Changing a nanobody one residue at a time against a Leminorella acetyltransferase domain

The target is an N-acetyltransferase domain-containing protein from Leminorella: MNVILVKTEPDDVWLAESLSQYNTADYYAKYGISWKTHLFTTNWEMRENYRVVYDDTHVGFLMLEAEPESGELYIHDLQLDKAYQRRGIGSQVLTLIERLARQREIQHLRLSVFIDSPAQALYGSRGFVVVNQNESRVSLYKRL

The starting binder is a nanobody, numbered sequentially along its chain: EVQLVESGGGLVQAGGSLRLSCVASGITIEGFLMAWYRQPPGNERDWVATILDDEANYADSVKGRFTVSRDNAKNTLYLQMNSLEPEDTATYYCWDATRRIWGQGTLVTVSS

Co-folded model of the target and the binder:
């Protein structure tokens, strides 16, 4: 398997929005959250974004934010096309993120996921622990 | 040549209905994440609906009024728009999210 993170192109925001909306639609409905394009595109413009490429196929995206002062890297969104889920690609992306963080001398990884998301199992298997929770989401943390 | 070509736009009075079509050529849309977007005059592009297989999702502003569907035999994506409001005035775009292909758009104008 060969997973790489690649610089985004202008239309990648629309792939990212469509994929994130599709993958999270049931959670948005369950928790009464409205999807708004402007919020997604504004966040996209403020973040460090990558294509997730598997065997030359653009299979997803990654949205990061580094805070060097606190030594933290936030994983704001990581989404894979449904056809490419559950193939170890998410775990390989996390390996690349950890490498990137170490290269930048970042020690703390953070993210949140919906409480009932199966993605918790992936993050748990990679050493993330729950550090906070509200009605809909858990906050996860890993020290490198 | 790979193309998505929208049609069915036009002028309609408030409360009316329109059905938009997006015909794909050079690719097959079955099994791929497809979407409708719209761009109101002078505004940014907004997500309208997404469909993959039999699962469709809608923006809150169109839920209950719009229906996205697909005819795989005709390689065509549809958007049925009912109870149209002046705020629905926009250019509507078909989007293949997986292959990052836009159609050229079809203009819908809803008059009060």
């Amino acid at each position: 398997m060969n997973v790489i993170l690649v610089k985004t192109e202008p239309d990648d925001v629309w792939l990212a929005e469509s994929l994130s909306q599709y993958n999270t639609a049931d959670y948005y409905a369950k928790y009464g959250i409205s999807w708004k394009t402007h919020l997604f595109t504004t966040n996209w413009e403020m973040r460090e974004n990558y294509r997730v490429v598997y065997d030359d196929t653009h299979v997803g995206f990654l949205m990061l934010e580094a805070e060097p002062e606190s030594g933290e890297l936030y994983i704001h969104d990581l989404q894979l096309d449904k056809a490419y889920q559950r193939r170890g690609i998410g775990s390989q992306v996390l390996t690349l993120i950890e490498r990137l963080a170490r290269q930048r001398e970042i020690q703390h990884l953070r993210l949140s996921v919906f409480i009932d998301s199966p993605a918790q199992a992936l993050y748990g298997s990679r050493g993330f622990v729950v550090v906070n929770q509200n009605e809909s989401r858990v906050s996860l943390y890993k020290r490198l | 040549e790979v193309q998505l070509v929208e049609s069915g736009g036009g002028l309609v009075q408030a409360g009316g209905s329109l059905r938009l079509s997006c015909v794909a050529s050079g690719i097959t849309i079955e099994g791929f994440l497809m979407a409708w977007y719209r761009q109101p005059p002078g505004n940014e592009r907004d997500w309208v609906a997404t469909i993959l297989d039999d699962e469709a999702n809608y923006a809150d502003s169109v839920k209950g009024r719009f229906t996205v569907s697909r005819d795989n035999a005709k390689n065509t994506l549809y958007l049925q728009m009912n109870s149209l409001e002046p705020e629905d005035t926009a250019t509507y775009y078909c989007w293949d999210a997986t292959r990052r292909i836009w159609g050229q758009g079809t203009l819908v104008t809803v008059s009060s």

The site centres on a target helix that presents Trp14, Leu15, Glu17, Ser18, Gln21 and Tyr22. The binder meets it with its CDR loops and a face of its framework, where Tyr37, Arg45 and Trp102 gather around the target's Trp14. All structures and binding effects described here are computed, with no measurement behind them. Each trial is compared with the reference, the best design so far.

The first trial puts serine in place of the binder's Arg100, in CDR3, and predicted binding is greatly reduced. The arginine forms a salt bridge with the target's Asp12, hydrogen-bonds to His58 and lies against Leu15, despite a nearby positive charge on the target's Arg51. With serine, no reliable binding pose emerges, probably because it has neither the reach nor the charge.

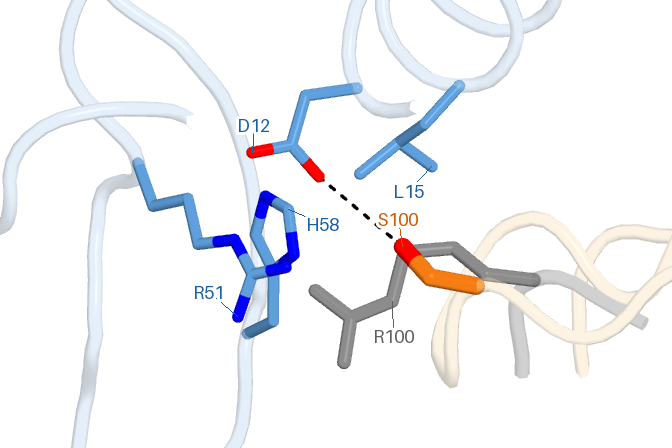
Serine (orange) in place of Arg100 (gray), with the target's Asp12, Leu15, Arg51 and His58 in blue. The close-ups each come from a single predicted structure, whose polar contacts are dashed; the text goes by what most predictions agree on, which may be fewer bonds.

With glutamine in place of Arg100, the design is expected to be a much weaker binder. Glutamine is longer than serine and can donate hydrogen bonds, but it cannot form the salt bridge with the target's Asp12. The pose is again uncertain, suggesting that polarity alone is not enough.

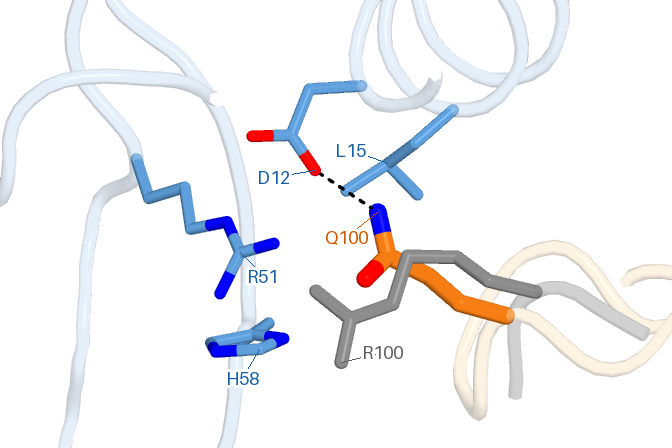
Glutamine in place of Arg100, with the target's Asp12, Leu15, Arg51 and His58.

Tyrosine in place of Leu33, in CDR1, is predicted to be very harmful. The leucine nestles against Ser18, Leu19 and Tyr22 of the target helix. The variant has no dependable pose, perhaps because a long, rigid ring does not fit this space.

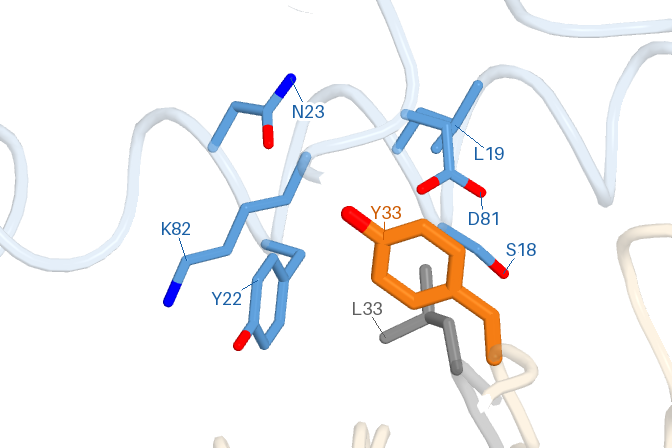
Tyrosine in place of Leu33, with target residues including Ser18, Leu19 and Tyr22.

Asparagine in place of Leu33 sends computed binding sharply down. It is close to leucine in size, yet the binder's placement becomes uncertain. A polar amide is probably a poor substitute for hydrocarbon against the target's Leu19 and Tyr22.

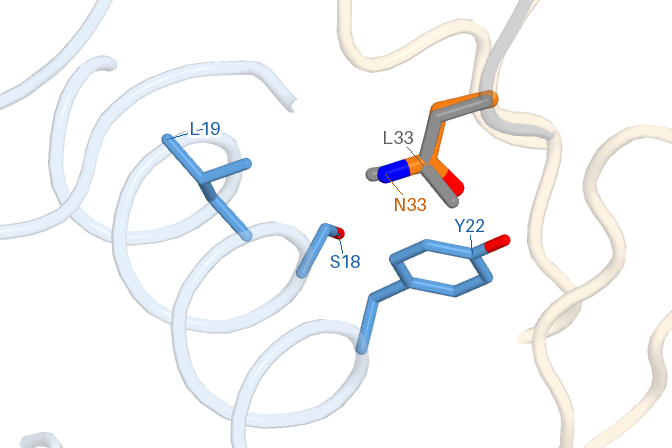
Asparagine in place of Leu33, with the target's Ser18, Leu19 and Tyr22.

For glycine in place of Asn57, in CDR2, the predicted effect is strongly negative. The asparagine only rests against the target's Ala25, which hardly explains why the variant lacks a trustworthy pose. Glycine may loosen the backbone and unsettle neighbouring residues.

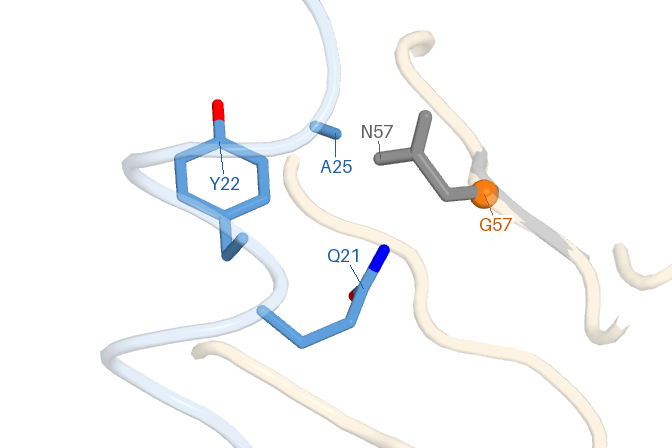
Glycine in place of Asn57, laid onto the reference pose, with the target's Gln21, Tyr22 and Ala25.

Alanine in place of Thr98, in CDR3, leaves predicted binding essentially unchanged. Threonine just grazes the target's Leu15 and Asp81, and alanine still brushes Leu15, so there seems to be little to lose. The reference keeps its threonine.

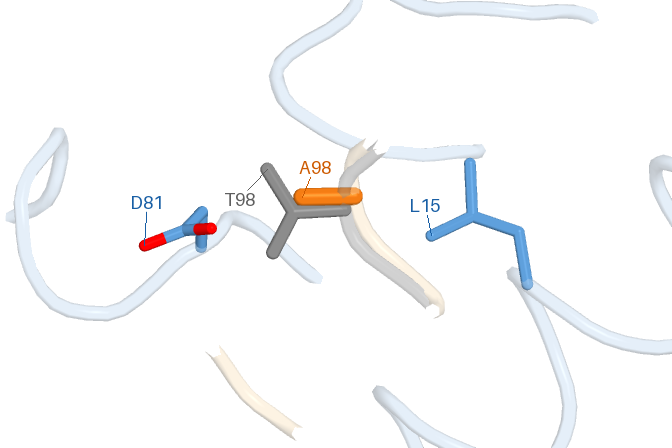
Alanine in place of Thr98, with the target's Leu15 and Asp81.

Glycine in place of Leu33 is expected to give a far weaker binder. It removes the side chain that meets the target's Ser18, Leu19 and Tyr22, and no convincing pose remains. Taken with tyrosine and asparagine, this suggests a need for a medium-sized hydrophobic residue.

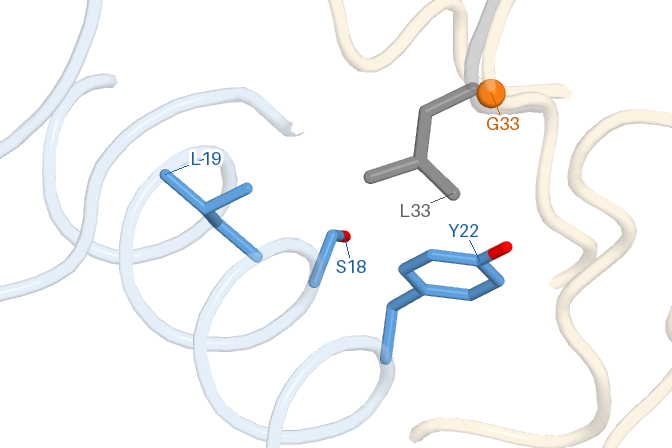
Glycine in place of Leu33, laid onto the reference pose, with the target's Ser18, Leu19 and Tyr22.

With aspartate in place of Glu55, in CDR2, predicted binding is improved. Either acid hydrogen-bonds to the target's Tyr22 and sits against it, and elsewhere the binder's Arg100 loses its hydrogen bond to His58, so the contacts do not explain the gain. Possibly the shorter side chain gives up less freedom on binding. Asp55 joins the reference.

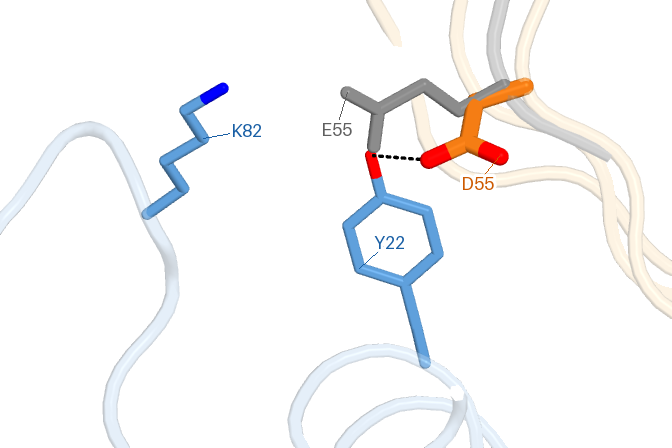
Aspartate in place of Glu55, with the target's Tyr22 and Lys82.

Tyrosine in place of Leu52, also in CDR2, is predicted to be helpful. Leucine touches only the target's Tyr22. Tyrosine keeps that contact and extends to a target loop, lying against Asp81 and Lys82 and hydrogen-bonding to Asp81. The binder's Asp53 also gains a salt bridge with Lys82, and its Leu33 settles against Leu19. A ring tipped with a hydroxyl seems well suited to spanning helix and loop, and Tyr52 is carried forward.

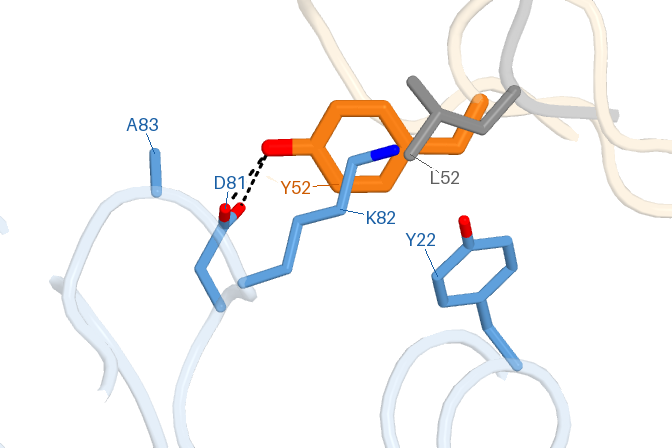
Tyrosine in place of Leu52, with the target's Tyr22, Asp81, Lys82 and Ala83.

Computed binding drops steeply with tryptophan in place of Arg100. In the current reference, the arginine pairs with the target's Glu9 as well as Asp12. Tryptophan touches Asp12, Leu15, Arg51 and His58 but forms no salt bridge. Covering this surface apparently cannot make up for leaving its acids unpaired.

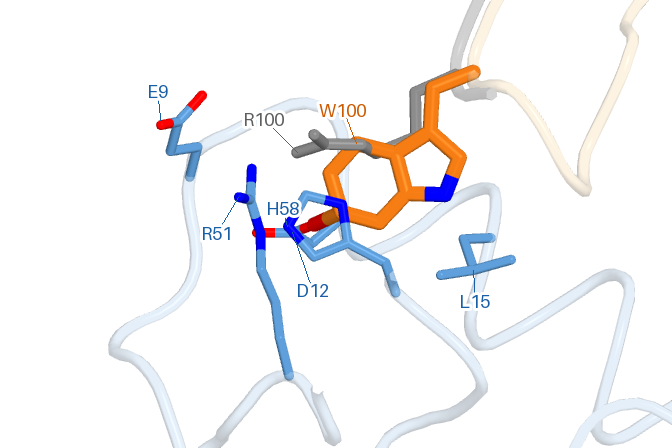
Tryptophan in place of Arg100, with the target's Glu9, Asp12, Leu15, Arg51 and His58.

Serine in place of Tyr52 has a strongly negative predicted effect, and the pose becomes unreliable. Serine keeps a hydroxyl, but probably holds it too near the backbone to reach the target's Asp81, and it has no ring to set against Tyr22 and Lys82.

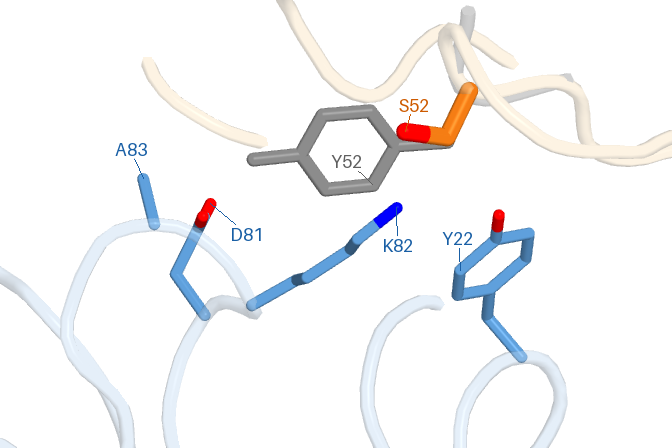
Serine in place of Tyr52, with the target's Tyr22, Asp81, Lys82 and Ala83.

Methionine in place of Tyr52 greatly reduces predicted binding. Like the original leucine, it meets only the target's Tyr22. The contacts with Asp81 and Lys82 disappear, along with the binder's Asp53 salt bridge and the touch of Leu33 on Leu19. A flexible hydrophobic chain appears unable to hold the target loop.

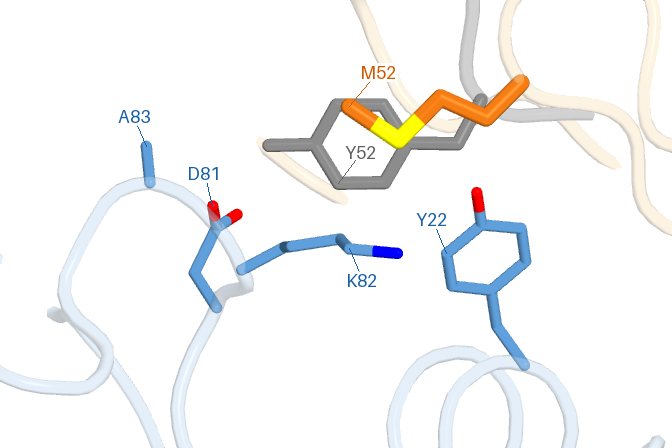
Methionine in place of Tyr52, with the target's Tyr22, Asp81, Lys82 and Ala83.

Threonine in place of Asp53, in CDR2, is expected to make a weaker binder. The aspartate pairs with the target's Lys82, whereas neutral threonine finds no lasting partner. This suggests that the salt bridge contributes in its own right, since Tyr52 is still present.

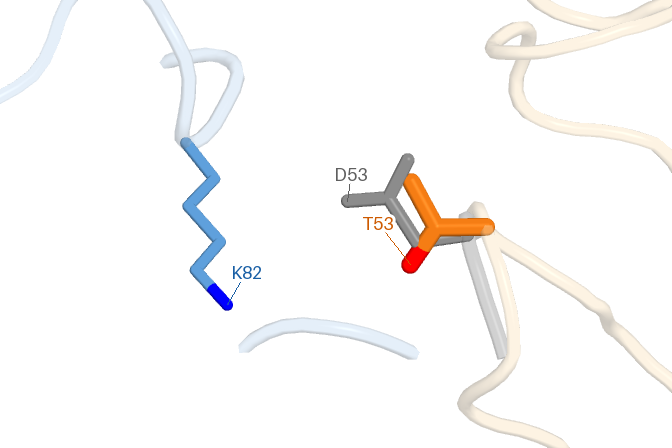
Threonine in place of Asp53, with the target's Lys82.

With histidine in place of Arg100, computed binding goes down, though less steeply than with tryptophan. Histidine touches the target's Asp12 and Leu15, but the salt bridges and the His58 contact are gone. It is shorter than arginine and mostly uncharged at neutral pH. Every replacement tried here points to a need for a long, positive side chain.

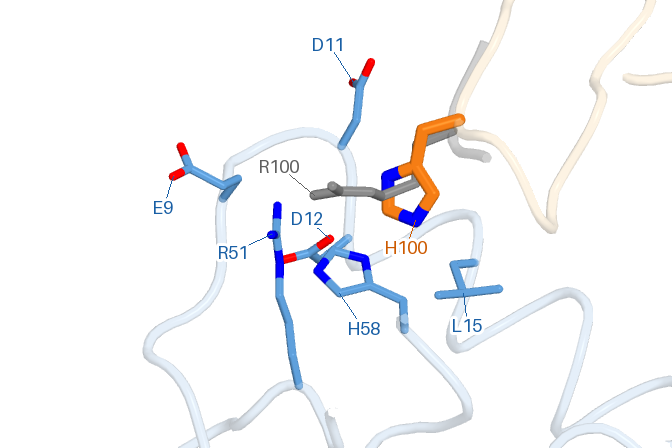
Histidine in place of Arg100, with target residues including Glu9, Asp12, Leu15 and His58.

Asparagine in place of Tyr52 is predicted to be very harmful. It stays against the target's Tyr22 but no longer meets Asp81 or Lys82, and the binder's Asp53 again loses its salt bridge. Methionine offers length, and serine and asparagine offer hydrogen bonding, but the position seems to need these together.

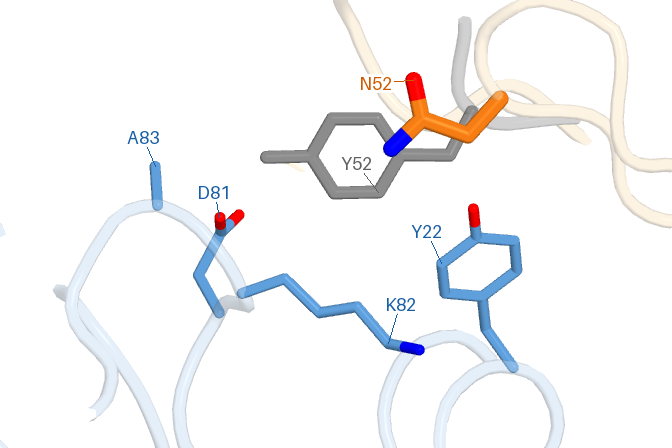
Asparagine in place of Tyr52, with the target's Tyr22, Asp81, Lys82 and Ala83.

When tryptophan goes in place of Thr50, in CDR2, predicted binding is much reduced. Threonine hydrogen-bonds to the target's Gln21 and touches Tyr22. Tryptophan presses on both but loses the hydrogen bond, while the binder's Tyr52 no longer packs against Asp81, nor Asp55 against Tyr22. The bulky ring probably pushes its neighbours out of position.

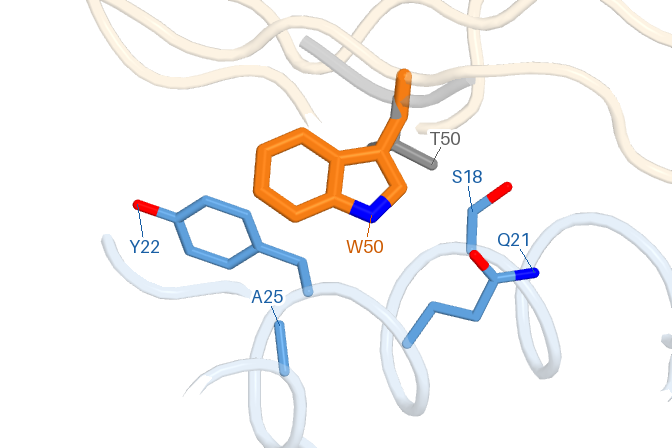
Tryptophan in place of Thr50, with the target's Ser18, Gln21, Tyr22 and Ala25.

Lysine in place of Thr98 raises computed binding. Threonine skims the target's Leu15, His58 and Asp81, and lysine just as lightly skims Leu15, Thr57, His58 and Tyr84. Elsewhere, the binder's Leu33 leaves Leu19, Thr50 leaves Tyr22, and Tyr37 loses its hydrogen bond to Ser18, so the contacts do not account for the gain. Longer-range attraction to the target's acidic residues is one possibility. Lys98 is kept.

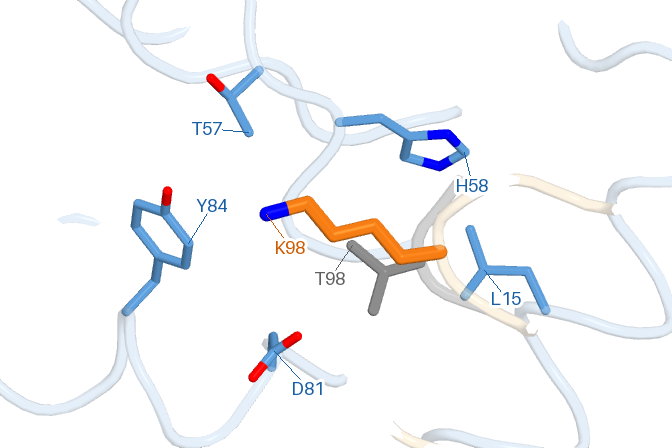
Lysine in place of Thr98, with the target's Leu15, Thr57, His58, Asp81 and Tyr84.

The best design overall carries Tyr52, Asp55 and Lys98. It has a confidently modelled interface and is expected to be a much stronger binder than the starting nanobody: EVQLVESGGGLVQAGGSLRLSCVASGITIEGFLMAWYRQPPGNERDWVATIYDDDANYADSVKGRFTVSRDNAKNTLYLQMNSLEPEDTATYYCWDAKRRIWGQGTLVTVSS

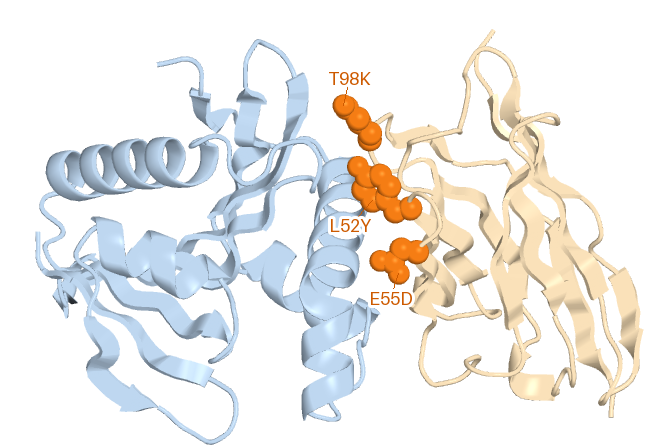
The final complex, with the target in pale blue, the binder in pale orange and the changed side chains as orange spheres.

Against this target, the predictions favor a close fit along the helix, with a charged contact on either side. On one side, the binder's Arg100 supplies a long, positive side chain for the target's Asp12. On the other, the binder's Tyr52 spans from the target's Tyr22 to Asp81, and its acidic neighbour Asp53 pairs with Lys82. Between them, the predictions favor hydrophobic leucine at binder position 33, a small hydrogen-bonding threonine at 50 and the shorter acid at 55. Position 98 tolerates alanine and does better with lysine, for unclear reasons. The binder's Tyr37, Arg45, Trp95 and Trp102 surround the target's Trp14, and its Trp47 meets Gln21 and Trp35, but these positions are untested. The changes predicted to be harmful, and so best avoided, are removing the charge at 53 or 100, adding a bulky ring at 33 or 50, making 33 polar, giving up the tyrosine at 52, and putting glycine at 33 or 57.